Student: The target is acylphosphatase from Halomonas: MGQYCIRATVSGRVQGVGYRHAVRRQALESELTGYASNLANGDVEVVLCGNRERAERVADWLWQGPPPARVTQVELEEMAWCEYTAFTTD

The starting antibody Fv, numbered sequentially along each chain, is: VH: EVQLVESGGGLVQPGGSLRLSCAASGYTSSSLAIHWVRQAPGKGLEWVGMIRFSTGYKRFNPNFKDRFTISADTSKNTAYLQMNSLRAEDTAVYYCATDDGQYFAFAYWGQGTLVTVSS VL: DIQMTQSPSSLSASVGDRVTITCKSSQSLTLEDDGKNLLAWYQQKPGKAPKLLIYWADKLESGVPSRFSGSGSGTDFTLTISSLQPEDFATYYCQQDYSKVETFGQGTKVEIK

In silico complex, binder last:
Amino acid sequence: MGQYCIRATVSGRVQGVGYRHAVRRQALESELTGYASNLANGDVEVVLCGNRERAERVADWLWQGPPPARVTQVELEEMAWCEYTAFTTD
Amino acid sequence: EVQLVESGGGLVQPGGSLRLSCAASGYTSSSLAIHWVRQAPGKGLEWVGMIRFSTGYKRFNPNFKDRFTISADTSKNTAYLQMNSLRAEDTAVYYCATDDGQYFAFAYWGQGTLVTVSS
Amino acid sequence: DIQMTQSPSSLSASVGDRVTITCKSSQSLTLEDDGKNLLAWYQQKPGKAPKLLIYWADKLESGVPSRFSGSGSGTDFTLTISSLQPEDFATYYCQQDYSKVETFGQGTKVEIK
């Protein structure tokens, strides 16, 4: 495991389309921890923690999402390492 | 109001290439996306692909992926459809249309430009 | 890809008639979370570009006359024109926006009787 965390704010048709669960599947495949959470403004917040190259690969995938998702923006911010025990969805 | 104007259509021989343009104006959203939709004479509508200006993100109908490419020049508010290795079945009116990044339906369309692929 | 099938392929009707067009998809277009149906309806007159009528299966686009309405969910959708007008003789297309490839129905031509 690396000690790298990145936060993404994802905008578009991203709530109610299975987006958070699809992100969780991608993160688990890449051995990442963190979360994917719906925000009140309609965005999804994603935190990816682990190996840098793997976290960046999943961050790139955030533009795609599952089939009904339509992503219009992904804003990335590197953040301080945070230890999560799992990858959760809210 | 959003206006879309296609240009670049014309007569081309099989195996040839042609670049279509879609100039957009009158929009206020930075999330503008341009879709290309074609219609062969007497036939229905077929989605070709799209580009979102703000990000350069593209989606393609797999039927066209190897021969057609989509690009944009955001400084000119123009999307392009580059068509290569053209075949007779590519003869169609080519429309550009936009989604607004909200409900993602095609609310605005250009008037279309005719591409004829014929010897 | 999601296949879209319209019925009928064509119909003849008189001004004032109620017209019903159906569209069936090979997969559900309904989002599980909020129940939105990712289906749109378009009208196209000869020599003109399509015009958006309905989005999300039942939402009327701004400026579209209220005689147009949409309904349905899952795989079965309907466009209704409650009282056909002379300007409504056209071809109508449904379109799904659920998958990564946008697909249209084959069209329904509404002709004067």

Tutor: Nothing here has been measured; the structures and all effects on binding are a model's predictions.

Student: How does the design with light Y98→Q fare?

Tutor: It comes out far behind the starting design, our template, in the prediction. Light Y98, in CDR-L3, rests against target P68, and with glutamine the antibody cannot be placed reliably. Aromatic rings sit well against proline, so losing that flat face is a likely cause.

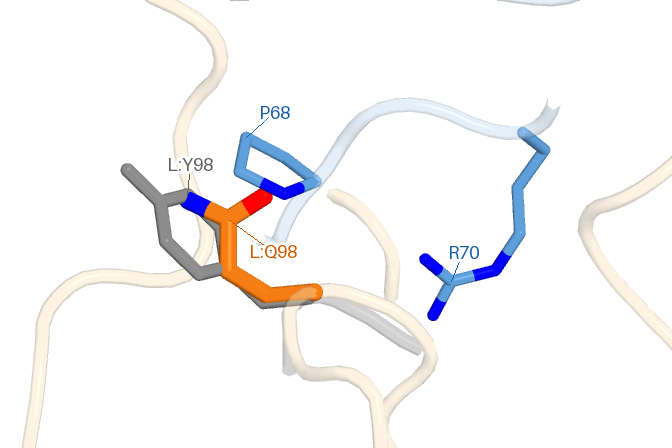
Light Y98→Q is overlaid on the template's pose near target P68 and R70, with the old side chain gray, the new one orange and target residues blue. These views use one predicted model apiece and draw its polar contacts as dashes; a bond that most other predictions lack is treated as absent in the text.

Student: What about its neighbor, light D97→T?

Tutor: That also falls far behind. Light D97 forms salt bridges and backbone hydrogen bonds with target R13 and R70. Threonine keeps the hydrogen bonds but has no charge, which suggests that pairing an acid with these arginines matters greatly.

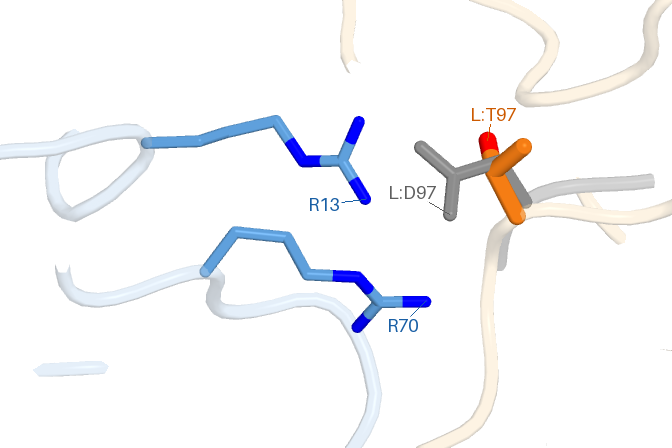
Light D97→T is shown with target R13 and R70.

Student: And heavy Y57→I together with heavy F104→M?

Tutor: The prediction puts the pair far behind. In the template, heavy Y57 lies against target W63, and heavy F104, in CDR-H3, against target R13, R70 and T72. The variant has no dependable binding mode. Hydrophobic side chains may be poor substitutes for rings here, but I cannot separate the two mutations.

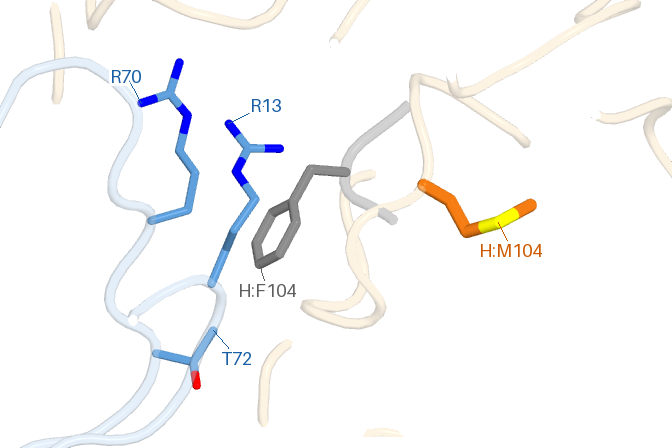
Heavy F104→M is overlaid on the template's pose beside target R13, R70 and T72.

Student: What happens with heavy R59→T and light Y98→L?

Tutor: This design lands far behind. Heavy R59 touches target R70 despite their like charges, so removing it might seem helpful, but the ring on target P68 goes too. The resulting complex is too uncertain to show which change costs more.

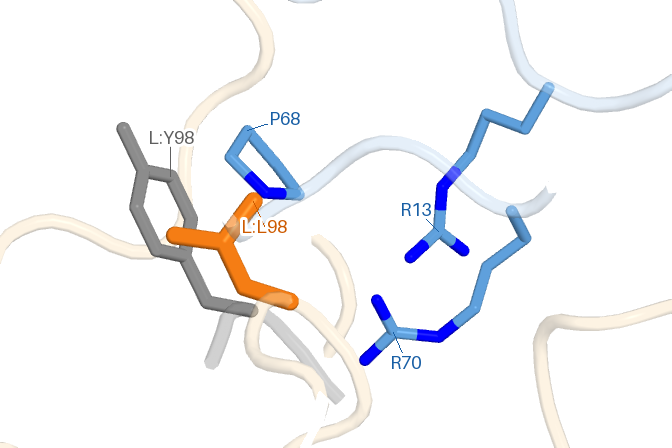
Light Y98→L is overlaid on the template's pose near target R13, P68 and R70.

Student: How do light D33→E and light K36→I do?

Tutor: They come out far behind. Both sit in CDR-L1. Glutamate keeps the aspartate's contact with target G16 and adds a hydrogen bond to its backbone, while light position 36 has no lasting target contact before or after. The contacts do not explain the drop.

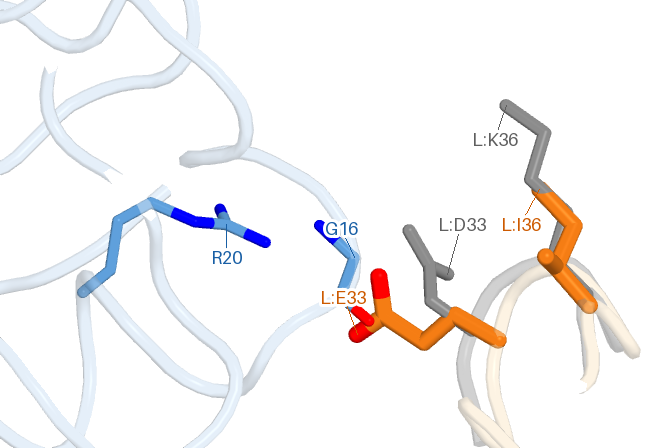
Light D33→E and light K36→I are shown with target G16 and R20.

Student: Suppose we combine heavy R52→H with light D33→R?

Tutor: Again the design is far behind. The template has heavy R52 against target T72 and light D33 against target G16, whereas the variant finds no clear placement. A shorter reach at the first site or a bulky positive group at the second could be responsible.

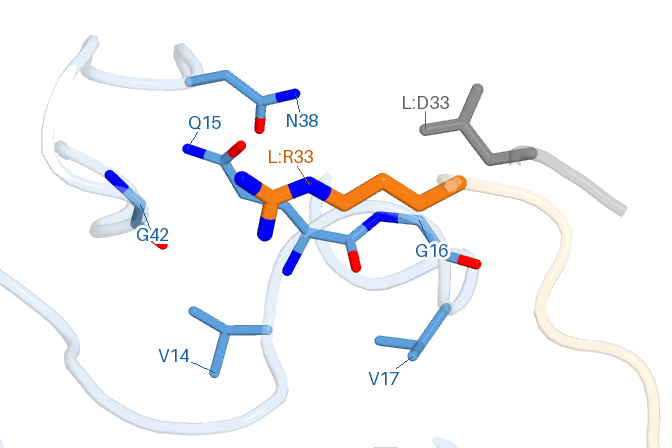
Light D33→R is overlaid on the template's pose near target V14, Q15, G16 and V17.

Student: What do heavy S31→E and heavy F104→Y give?

Tutor: A design far behind the template. Heavy S31, in CDR-H1, touches target T72, as does heavy F104 alongside the two arginines. Adding a carboxylate and a hydroxyl may crowd that patch, though the new geometry is too doubtful to confirm it.

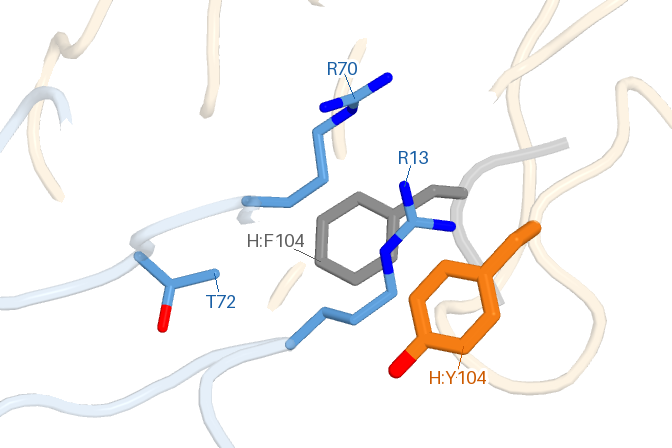
Heavy F104→Y is shown with target R13, R70 and T72.

Student: And heavy F104→Q with light D97→Y?

Tutor: Those finish far behind in the prediction. One mutation removes the ring lying against target R13 and R70, and the other removes the charge paired with them. No trustworthy arrangement emerges. Since light D97→T is costly by itself, losing the acid may be explanation enough.

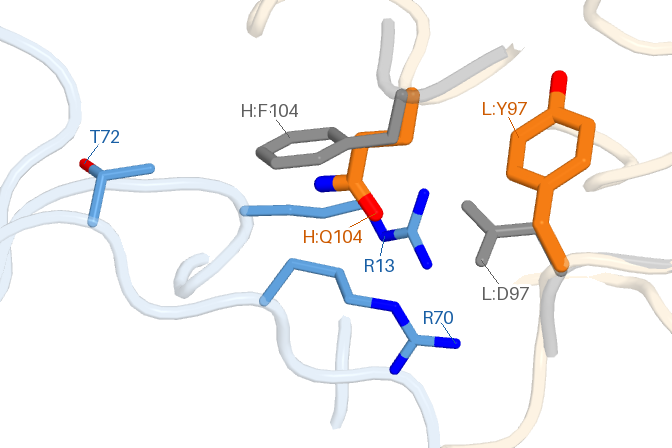
Heavy F104→Q and light D97→Y are overlaid on the template's pose by target R13, R70 and T72.

Student: Where do heavy Y57→Q and heavy R59→F leave us?

Tutor: Behind, though less severely. In CDR-H2, glutamine trades the ring's packing on target W63 for a hydrogen bond to its backbone, and phenylalanine meets target Q64 instead of R70. Heavy S54 gains a hydrogen bond to the backbone of target T72. Light K100 gains similar bonds to target P66 and P67 but stops packing against P67. The new polar contacts apparently do not repay the lost packing, and the starting design remains the template.

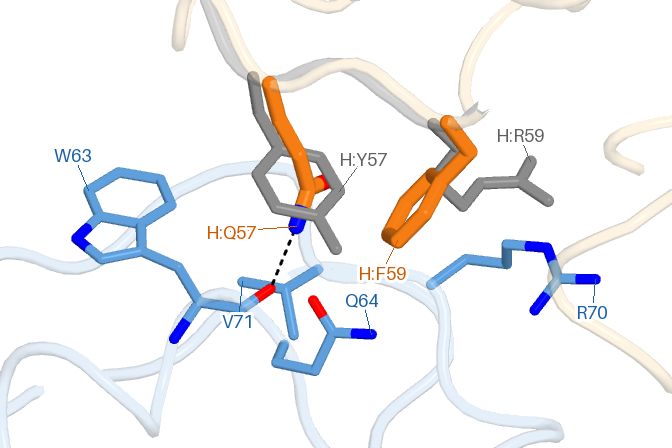
Heavy Y57→Q and heavy R59→F are shown with target W63, Q64, R70 and V71.

Student: What does heavy T55→S do?

Tutor: It comes out ahead in the prediction and becomes the template. This CDR-H2 position touches target W63 with either residue. Serine keeps the hydroxyl and drops a methyl group, perhaps easing the fit beside the large tryptophan, but the contacts themselves show no difference.

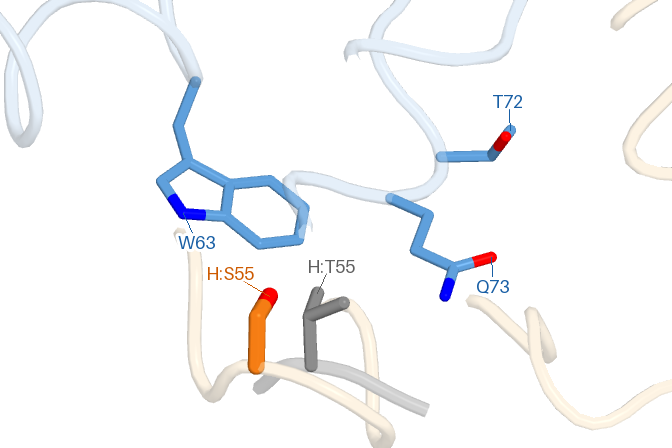
Heavy T55→S is shown with target W63, T72 and Q73.

Student: On that template, how about light D33→H and light Y98→L?

Tutor: They put the design far behind. The original residues touch target G16 and P68, respectively, and the variant's position on the target is unresolved. Every replacement of light Y98 shares that result, which points toward the ring, although the histidine may contribute.

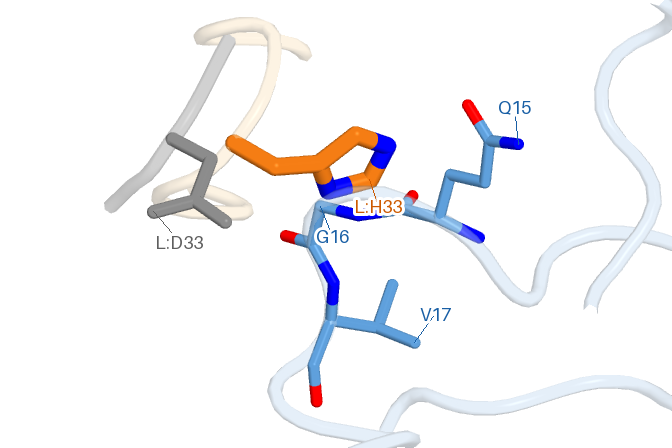
Light D33→H is overlaid on the template's pose beside target Q15, G16 and V17.

Student: And light L31→M alone?

Tutor: It comes out behind. This CDR-L1 leucine spans target V17 and P68. Methionine keeps V17 but exchanges P68 for target R13, so the branched leucine seems better shaped to cover the proline.

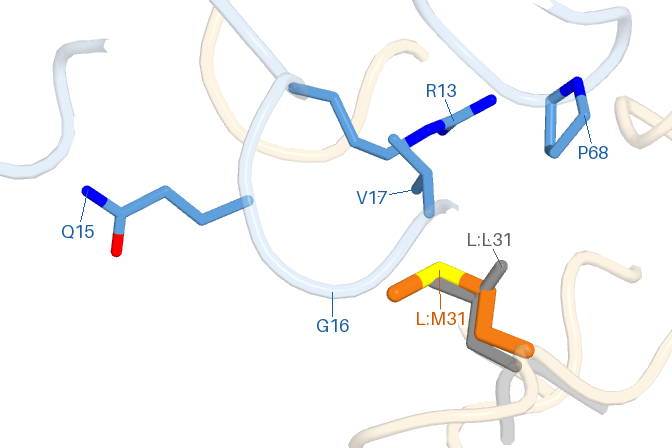
Light L31→M is shown with target R13, Q15, G16, V17 and P68.

Student: What is the effect of light E61→Q?

Tutor: The prediction has it about level with the template, and it is not carried forward. Neither residue at this CDR-L2 position keeps contact with the target, which probably explains why removing the charge matters little.

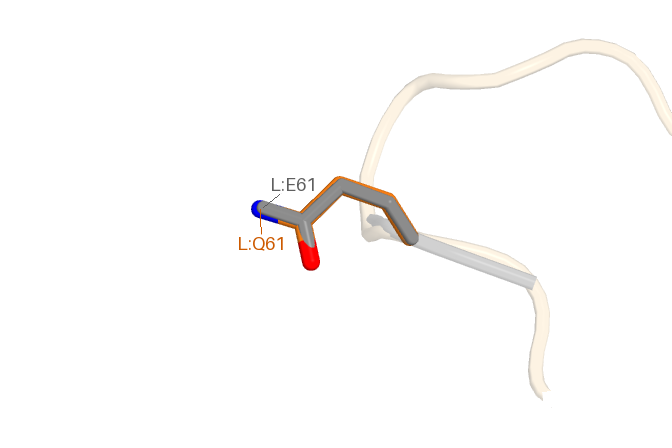
Light E61→Q is shown with no target residue close enough to draw.

Student: How do heavy Y57→H and heavy F104→L compare?

Tutor: They fall far behind. Heavy Y57 touches target W63 and Q64 in this template, but histidine reaches only Q64. Leucine holds on to target R13 and R70 and loses T72, while light K100 loses its contact with target Q64. The smaller side chains seem to cover too little surface, though neither is tested alone.

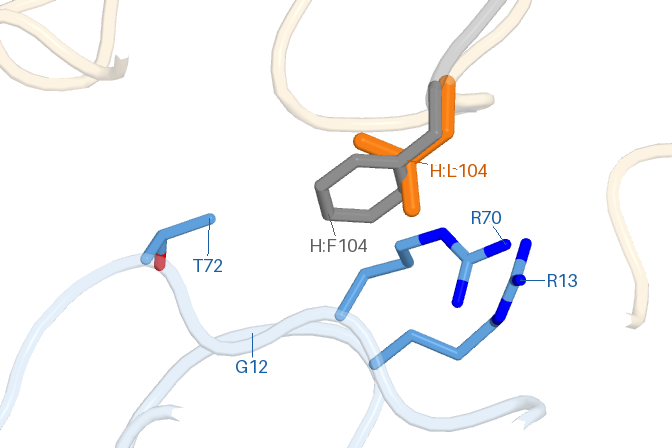
Heavy F104→L is shown with target G12, R13, R70 and T72.

Student: What about heavy D99→E with light S99→G?

Tutor: This design comes out ahead, and both mutations join the template. Heavy position 99 has no persistent target contact either way. Light G99 keeps the serine's backbone hydrogen bond to target R70, which needs no side chain. Elsewhere, heavy F104 gains target G12 and light K100 loses target Q64. The loops may settle more comfortably, but neither mutation can take the credit alone.

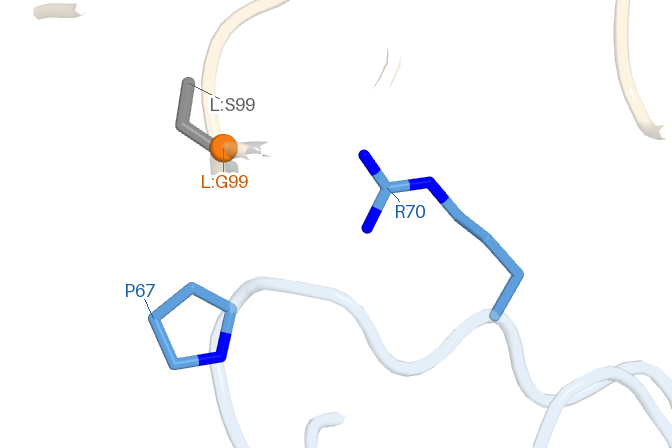
Light S99→G is shown with target P67 and R70.

Student: And heavy F53→V with light K100→Y?

Tutor: The prediction puts them ahead, so both are kept. Heavy position 53 does not steadily engage the target before or after. Light K100 lies against target P67, whereas tyrosine covers target Q64, P66 and P67 and hydrogen-bonds to Q64 and the G65 backbone. A ring with a polar tip suits this proline-rich stretch and plausibly drives the gain, though the valine may help too.

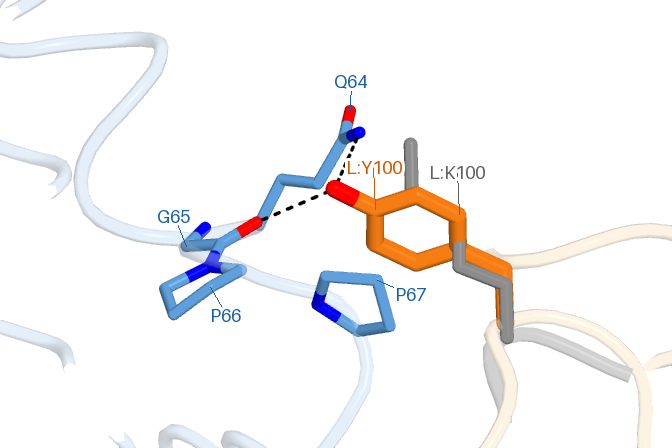
Light K100→Y is shown with target Q64, G65, P66 and P67.

Student: Which design is best overall?

Tutor: The one carrying heavy F53→V, T55→S and D99→E with light S99→G and K100→Y. It comes out far ahead of the start in the prediction, with a confidently modelled interface. Its sequence is: VH: EVQLVESGGGLVQPGGSLRLSCAASGYTSSSLAIHWVRQAPGKGLEWVGMIRVSSGYKRFNPNFKDRFTISADTSKNTAYLQMNSLRAEDTAVYYCATEDGQYFAFAYWGQGTLVTVSS VL: DIQMTQSPSSLSASVGDRVTITCKSSQSLTLEDDGKNLLAWYQQKPGKAPKLLIYWADKLESGVPSRFSGSGSGTDFTLTISSLQPEDFATYYCQQDYGYVETFGQGTKVEIK

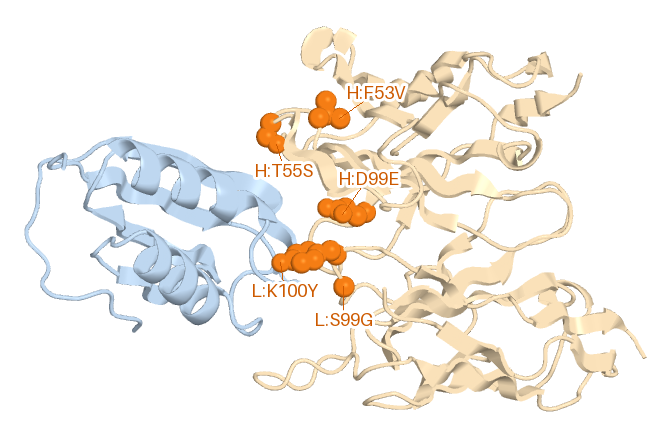
The whole final complex shows the target in pale blue and the binder in pale orange, with side chains that differ from the start as orange spheres.

Student: So what does this target want from a binder?

Tutor: The predictions favor acids and a ring around target R13 and R70. Light D97 pairs with both arginines, light E102 pairs with R70, and heavy F104 lies across both while reaching target G12 and T72. Light position 99 bonds through its backbone, so glycine suffices.

Along the target's proline-rich loop, they favor tyrosines at light 98 and 100, with leucine at light 31 spanning target V17 and P68. At target W63 and Q64, in a helix, they favor heavy Y57 with a small serine nearby at heavy 55.

They argue against neutralizing light D97 or removing the ring of light Y98. Replacing heavy Y57, heavy F104 or light D33 also looks risky, though that evidence comes only from paired mutations. Avoid giving up packing or a salt bridge on the strength of hydrogen bonds alone, since designs can keep or add those and still lose predicted binding.